Target, the yeast ribonuclease P/MRP subunit POP7: MALKKNTHNKSTKRVTKHPSLKTLTHKQIHTTIFVKSTTPYVSALKRINKFLDSVHKQGSSYVAVLGMGKAVEKTLALGCHFQDQKNKKIEVYTKTIEVLDEVITEGQADIDMESDVEDDDKETQLKKRAVSGVELRIYV

Starting antibody Fv: VH: QVQLVQSGAEVKKPGASVKVSCKASGYTSTYYLINWVRQAPGQGLEWMGDILYVDGSAQYDKKFQGRVTMTRDTSISTAYMELSRLRSDDTAVYYCARLDLEYYGILGVAVWGQGTTVTVSS VL: DIQMTQSPSFLSASVGDRVTITCRASQGIYFELAWYQQKPEKAPKRLIYAADDLESGVPSRFSGSGSGTEFTLTISSLQPEDFATYYCQQESLPPGTFGQGTKLEIK

Structure prediction before any mutation:
């Protein structure tokens, strides 16, 4: 897939749209929780407790909690809670995934170029980056 | 804001097939579960199946197994539901609904398409 | 298949009333239940997921409770825009069956 022109000097908006995670199955969406830096901590605790109640019906003995990038600290804090307050077995695995950012350059830009082209002629560039994070496993 | 736009109403004869499309506007999706749900006139909601958008794996209600196929085309952000060997009792509004499994594990937002009316009459 | 039974099927209430709708599953579904609101000729809208988690943008007068086989949707102070048909759906095992619906009308 060919890269398009990069125009970082004008404006850049990062949009992460194409994660490379391929391990989720229909069963795994019932046993895996994704945590973002914006995820309320109390809400995550509540969801993990709910999943722990039902995880065995999917053939799993643990709930997986995935926290990438800025969410790593919160994810580890959730692990500490379940280990310390709930006496659960915890495993932590590091993960690195590649994501494809769709960088859309919208010019404050050369108005003459925009007047010569259609609405969909905005410059789009796919940029690979690695995102590090953790998979927390919380055992029943 | 993500919107799901479904294909237009269809009139079919018994024995035919219908293929309903469900296009996400505004952006490429990654971790979505697309549900297909139908509603016969004056009746309640009936789950037909779902498709995991990232890899195209699908599961169906036994009632439709063998007659339904759910697919997607990631290049145009579109999911499809095809129902074959139509009967008069397949007359319904067909909805797609997207459960967003958001990147990095945030709880998804449920978004519904506007519905596609399929009428099966002889 | 898991059968979902709502009660009542029909409810008449006034603005300001507290309303409770019950959903029962034919077998245990843990927390894996959602509540939907549907207005005439419109697509359903999810209100509650995971039994008691409020969907973003849904007014706090809506709440869910229950686990296992018995679940409730509560509207603490009914508003004019709340007159609709309400459905529960189990998400525990496919097929993701819906209840038959509860039509809520203005008294």
């Amino acid at each position: 897939m060919a890269l398009k022109k990069n125009t970082h000097n004008k404006s850049t908006k990062r949009v992460t749209k194409h994660p490379s995670l391929k391990t989720l199955t229909h069963k795994q969406i019932h046993t895996t929780i994704f945590v973002k830096s914006t995820t309320p901590y109390v809400s995550a605790l509540k969801r993990i407790n709910k999943f722990l109640d039902s995880v065995h019906k999917q053939g799993s003995s643990y709930v997986a909690v995935l926290g990438m990038g800025k969410a790593v600290e919160k994810t580890l804090a959730l692990g500490c809670h379940f280990q310390d307050q709930k006496n659960k077995k915890i495993e932590v695995y590091t993960k690195t995934i590649e994501v494809l950012d769709e960088v859309i350059t919208e010019g404050q830009a050369d108005i003459d170029m925009e007047s010569d082209v259609e609405d969909d002629d905005k410059e789009t560039q796919l940029k690979k980056r690695a995102v590090s994070g953790v998979e927390l496993r919380i055992y029943v | 804001q993500v919107q799901l736009v479904q294909s237009g109403a269809e009139v079919k004869k018994p024995g035919a097939s219908v293929k309903v499309s469900c296009k996400a506007s505004g952006y490429t999706s990654t971790y979505y579960l697309i549900n297909w749900v139908r509603q016969a006139p004056g009746q309640g909601l009936e789950w037909m199946g779902d498709i995991l958008y990232v890899d195209g794996s699908a599961q169906y209600d036994k009632k439709f197994q063998g007659r339904v196929t759910m697919t997607r085309d990631t290049s145009i952000s579109t999911a499809y539901m095809e129902l074959s060997r139509l009967r008069s009792d397949d007359t319904a509004v067909y909805y797609c609904a997207r459960l967003d499994l958001e990147y990095y594990g945030i709880l998804g937002v449920a978004v519904w398409g506007q519905g596609t009316t399929v009428t099966v009459s002889s | 298949d898991i059968q979902m039974t709502q009660s009542p099927s029909f409810l008449s209430a006034s603005v300001g009333d507290r309303v409770t709708i019950t959903c029962r599953a034919s077998q245990g579904i843990y927390f894996e239940l959602a509540w939907y609101q549907q207005k005439p000729e419109k697509a359903p809208k999810r209100l509650i997921y995971a039994a008691d988690d409020l969907e973003s943008g849904v007014p706090s007068r809506f709440s869910g409770s229950g686990s296992g086989t018995e679940f409730t949707l509560t509207i603490s102070s009914l508003q004019p825009e709340d007159f609709a048909t309400y459905y529960c759906q189990q998400e525990s095992l496919p097929p993701g069956t819906f209840g038959q619906g509860t039509k809520l009308e203005i008294k």

Binder residues are marked HC (heavy chain) or LC (light chain) and numbered sequentially along each chain; unmarked residues belong to the target. All structures and effects on binding are computed predictions, not measurements.

The site combines an irregular stretch around target V15 to T25 with a basic helical face running from K46 to K57. The heavy chain lies along the first, reaches H26 and I29, and pairs HC E102 with K36. The light chain covers the second, setting HC-independent contacts through the rings of LC Y30 and LC F31 and the carboxylates of LC E32, LC D52 and LC D53.

## Design 1: HC V54->W

Swapping HC V54->W in CDR-H2 gives a better predicted binder. The valine has no lasting contact, whereas tryptophan rests against target L24 and I29 and hydrogen bonds to the L24 backbone. Its longer reach may explain the gain, although the binder also shifts position. This design becomes the parent.

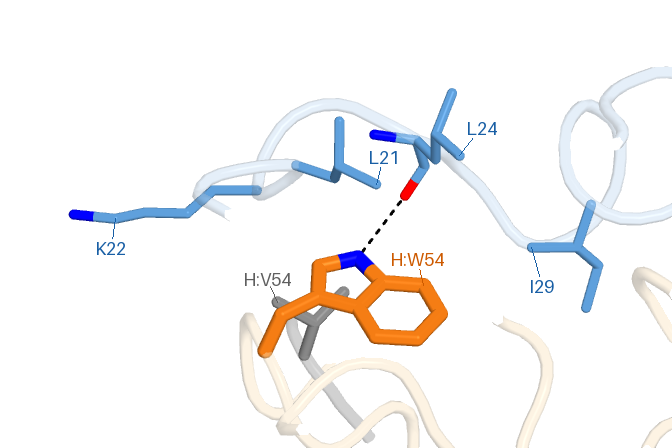
HC V54->W near target L21, K22, L24 and I29, with the old side chain gray, the new one orange and target residues blue. These views use one predicted model apiece and draw its polar contacts as dashes; the text follows the consensus of the predictions, so the two can differ.

## Design 2: HC E102->V

With HC E102->V in CDR-H3, predicted binding is reduced. Glutamate forms a salt bridge with target K36, while valine offers only a nonpolar contact with F34. The lost charge pair is a plausible cause, but the pose also changes and HC I106 leaves I29 and H30. The parent keeps its glutamate.

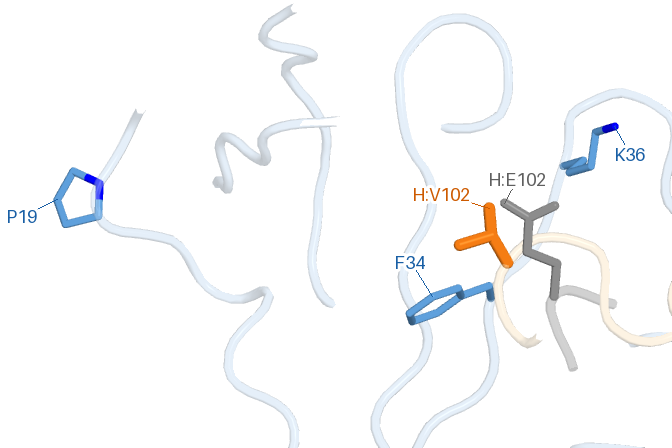
HC E102->V beside target P19, F34 and K36.

## Design 3: HC Y27->F, HC I106->W, LC D53->W

Combining HC Y27->F, HC I106->W and LC D53->W makes a far poorer predicted binder. HC residue 27 trades target V15 for K17 and H18, and HC W106 adds F51 to its contacts with I29 and H30. In CDR-L2, LC W53 still lies against K46, R47 and K50 but cannot form the aspartate's salt bridges. The binder moves, also breaking the bridges from HC E102 to K36 and LC D52 to K46. Lost charge pairing probably matters, though no swap is tested alone. None is kept.

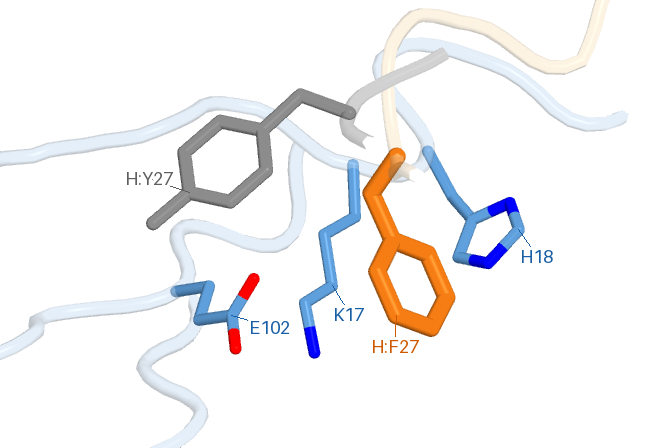
HC Y27->F near target K17, H18 and E102, with the old binder laid onto the new pose.

## Design 4: HC Y31->M

Predicted binding is essentially unchanged by HC Y31->M in CDR-H1. Tyrosine touches target L21 and hydrogen bonds to its backbone; methionine instead settles among P19, L24 and F34. The new hydrophobic contact may offset the lost bond. The parent stands.

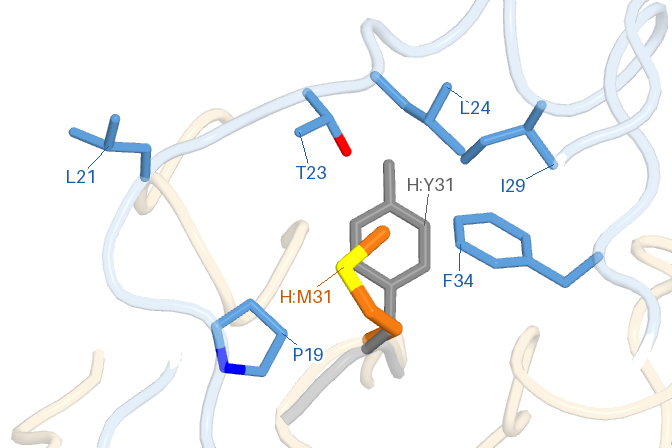
HC Y31->M among target P19, L21, L24 and F34.

## Design 5: HC L107->G, LC Y49->E, LC L93->S

The design carrying HC L107->G, LC Y49->E and LC L93->S is expected to be a stronger binder. At LC framework position 49, a tyrosine that only grazes target R47 gives way to a glutamate that forms a salt bridge with it. Neither leucine has a persistent contact, and HC G107 and LC S93 just brush R47 and K57, respectively. The pose adjusts, taking HC I106 from I29 and H30 to S43 and R47. The added charge suits this basic helix, but its share of the gain cannot be separated. All three swaps enter the parent.

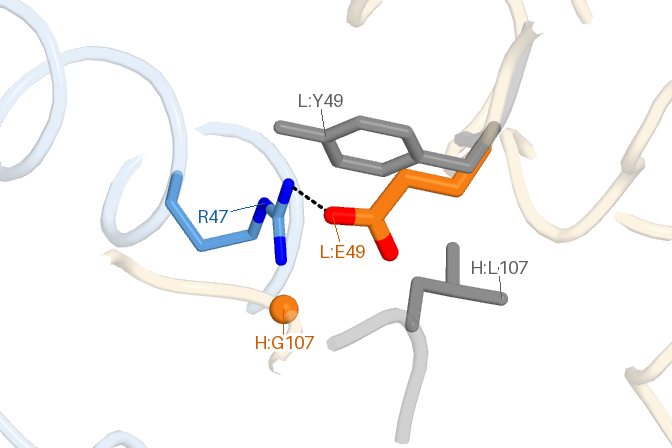
LC Y49->E and HC L107->G around target R47.

## Design 6: HC W54->V, LC E49->Y, LC E55->Q

Predicted binding is sharply reduced by HC W54->V, LC E49->Y and LC E55->Q together. HC W54 now lies against target H18, P19 and T23, whereas valine meets only S20. LC Y49 touches R47 without the salt bridge, and LC residue 55 has no regular contact in either form. In the altered pose, HC L52 also leaves T25 and H26. Both the removal of negative charge and the smaller HC side chain could contribute. The parent is retained.

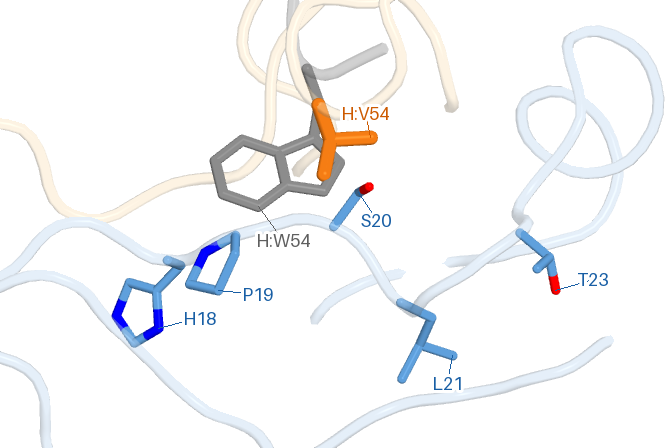
HC W54->V near target H18, P19, S20 and T23.

## Design 7: LC E32->M

The CDR-L1 swap LC E32->M leaves predicted binding about the same. Glutamate hydrogen bonds to target H30 and pairs with K57, while methionine simply leans on H30. This particular salt bridge therefore seems dispensable. The parent does not change.

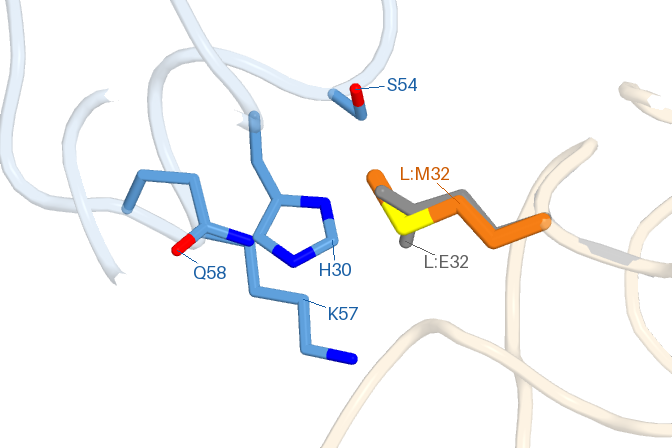
LC E32->M with target H30, S54, K57 and Q58.

## Design 8: HC Y31->N, LC E32->M

Pairing HC Y31->N with LC E32->M improves predicted binding. In the parent, HC Y31 contacts target L21 and F34 and hydrogen bonds to the K22 backbone. Asparagine keeps a bond to that backbone and adds others to S20 and the L24 backbone. LC M32 again rests on H30. Since the methionine alone makes little difference, the gain probably comes from the asparagine, whose compact amide can both donate and accept hydrogen bonds along the loop. Both swaps are carried forward.

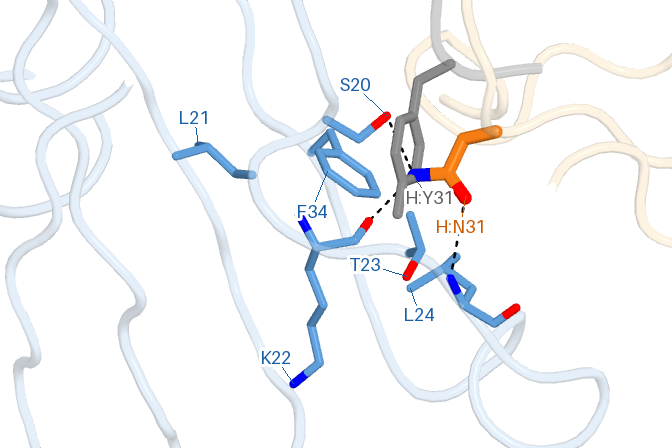
HC Y31->N beside target S20 to L24 and F34.

## Design 9: HC W54->T, HC I106->P

With HC W54->T and HC I106->P, predicted binding is unchanged. Threonine stays against target T23 but lacks the tryptophan's hydrogen bond to it. In CDR-H3, proline contacts P40 and S43 where isoleucine contacts R47. These rearrangements appear tolerated, and neither is adopted.

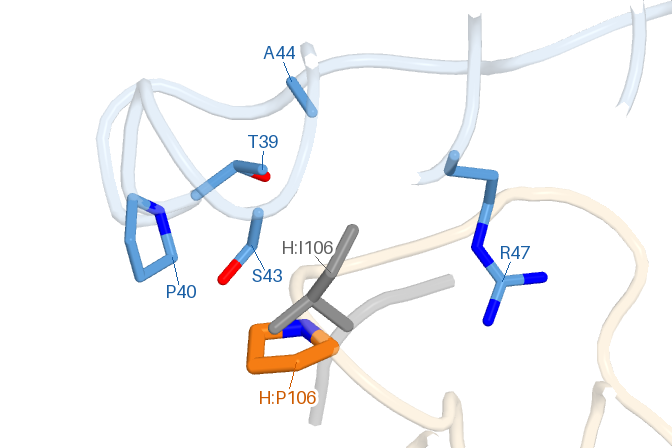
HC I106->P near target P40, S43 and R47.

## Design 10: HC N31->Y, HC W54->T, LC E49->Y

The combination of HC N31->Y, HC W54->T and LC E49->Y is expected to be a much weaker binder. HC Y31 replaces the asparagine's hydrogen bonds with packing against target L24 and F34. HC T54 leaves T23 for L21 and the L24 backbone, and LC Y49 scarcely reaches R47, ending that salt bridge. HC E102 also loses K36. Because threonine is tolerated in design 9, the tyrosines are the likelier causes, individually or together. The parent stays.

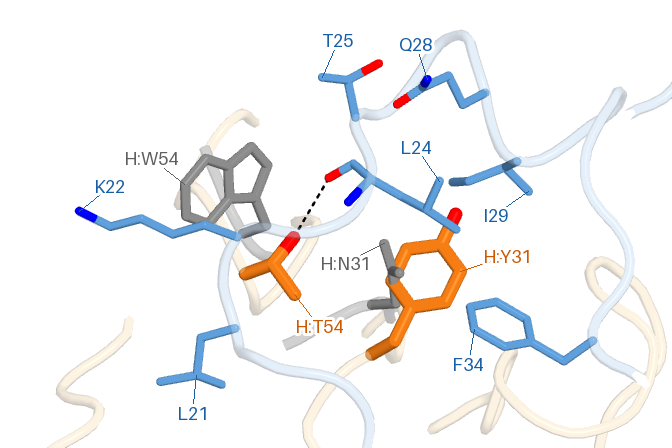
HC N31->Y and HC W54->T among target L21, K22, L24 and F34.

## Design 11: HC W54->T, LC M32->E

Making HC W54->T alongside LC M32->E yields a comparable predicted binder. Threonine again touches target T23 without the hydrogen bond, and LC E32 hydrogen bonds to H30 in place of the methionine's nonpolar contact. H30 seems to accept either kind of neighbor, as in design 7. Neither swap is kept.

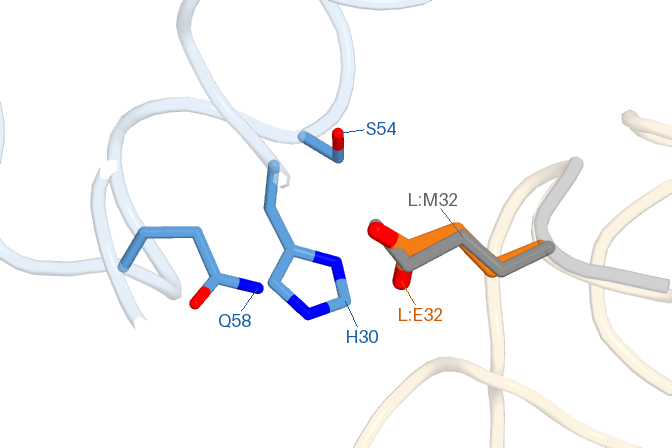
LC M32->E with target H30, S54 and Q58.

## Design 12: HC Y27->L

Predicted binding holds steady with HC Y27->L in CDR-H1. Tyrosine only skims target T16 and leucine makes no lasting contact, suggesting a peripheral position. The bridge from HC E102 to K36 also disappears, perhaps offset by new hydrogen bonds from HC W54 to the L24 backbone and HC Y104 to S43. The parent keeps tyrosine.

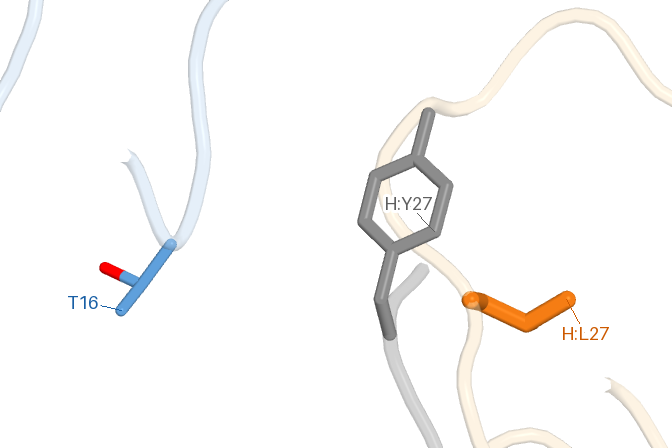
HC Y27->L beside target T16.

## Design 13: HC I106->P

On its own, HC I106->P leaves predicted binding unchanged. Both side chains lie against target R47, although the HC Y104 backbone loses its hydrogen bond to that arginine. The loop apparently accommodates the more rigid proline without benefit, and isoleucine is retained.

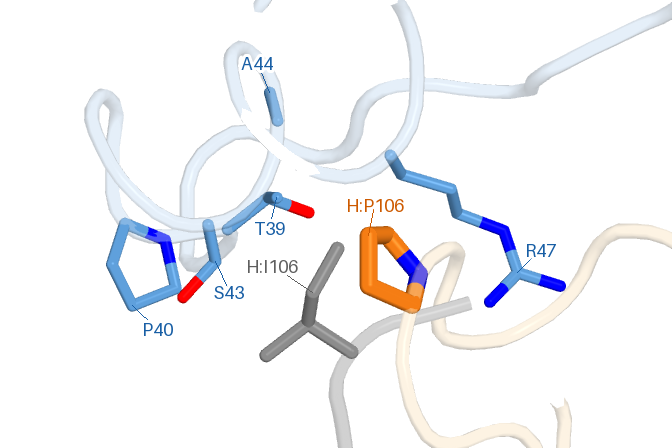
HC I106->P with target T39, P40, S43, A44 and R47.

## Design 14: HC G105->Y, LC S93->Q

The design with HC G105->Y and LC S93->Q is expected to bind about as well as the parent. Glycine hardly meets target R47, whereas tyrosine bonds to it through the backbone and covers T39 and S43. In CDR-L3, glutamine preserves the serine's hydrogen bond to K57. Losing the links from HC E102 to K36 and HC Y104 to R47 may cancel the added contact. The parent stands.

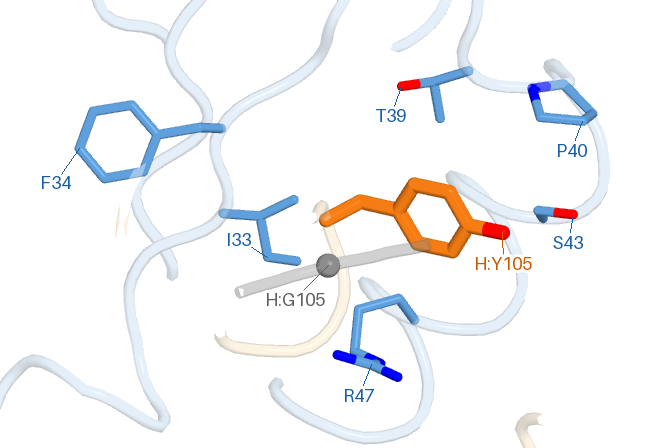
HC G105->Y near target T39, S43 and R47.

## Design 15: HC W54->T

Taken alone, HC W54->T has no clear effect on predicted binding. Contact with target T23 persists while the hydrogen bond goes. As designs 9 and 11 suggest, the large ring seems unnecessary in this parent, which nevertheless keeps it.

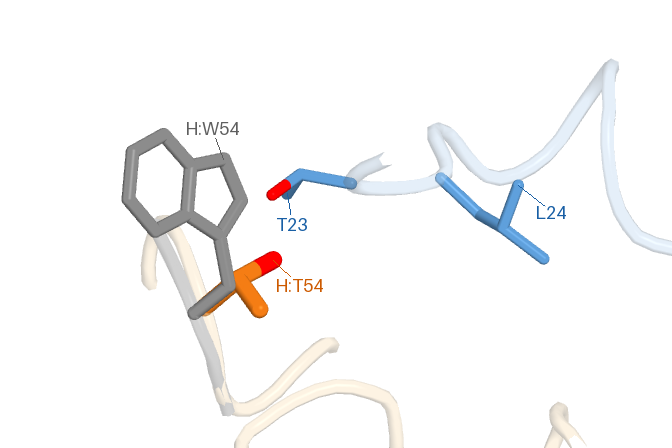
HC W54->T beside target T23 and L24.

## Design 16: HC W54->D

Predicted binding is also unchanged with HC W54->D. Aspartate sits against target T23 without the tryptophan's hydrogen bond, so even a small charged side chain appears acceptable. The contacts do not fully explain why this position matters in design 1 and so little here. The swap is not adopted.

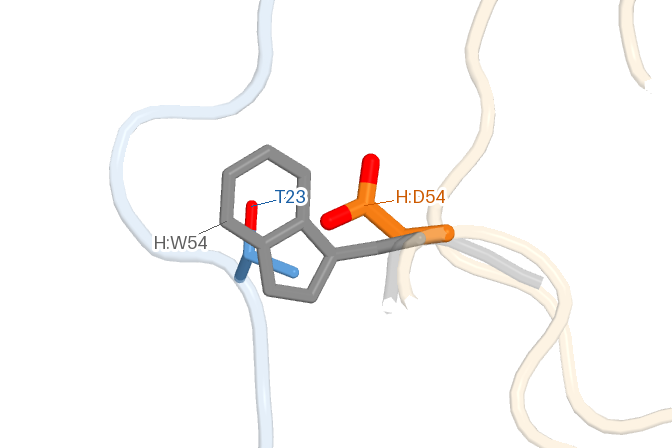
HC W54->D beside target T23.

## Final design and target preferences

Design 8 ranks best overall and is a far better predicted binder than the start. It carries HC Y31->N, HC V54->W, HC L107->G, LC E32->M, LC Y49->E and LC L93->S.

Final sequence: VH: QVQLVQSGAEVKKPGASVKVSCKASGYTSTNYLINWVRQAPGQGLEWMGDILYWDGSAQYDKKFQGRVTMTRDTSISTAYMELSRLRSDDTAVYYCARLDLEYYGIGGVAVWGQGTTVTVSS VL: DIQMTQSPSFLSASVGDRVTITCRASQGIYFMLAWYQQKPEKAPKRLIEAADDLESGVPSRFSGSGSGTEFTLTISSLQPEDFATYYCQQESSPPGTFGQGTKLEIK

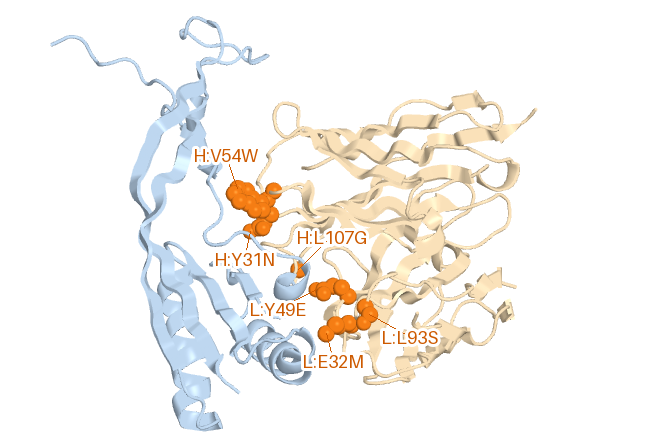
The final complex, with the target pale blue, the binder pale orange and side chains that differ from the start as orange spheres.

The predictions favor acidic side chains facing target K46, R47 and K50, supplied by LC E49, LC D52 and LC D53. Every large drop includes an aromatic replacement at LC 49 or LC 53, though always with other swaps. Nearby, LC Y30 and LC F31 lay their rings against the helix from K50 to K57; neither is varied.

At the target loop from S20 to L24, the favored residue is a small hydrogen-bonding one, HC N31, in preference to tyrosine. Facing K36, HC E102 fares better than valine, although its salt bridge can lapse without a predicted penalty. At HC 54, tryptophan outranks valine early on, while threonine and aspartate match it in the final setting.

HC 27, HC 105, HC 106, LC 32 and LC 93 each tolerate some change. The swaps to avoid, on these predictions, are those that put hydrophobic or aromatic side chains in place of the acids at LC 49, LC 53 and HC 102, or of the amide at HC 31.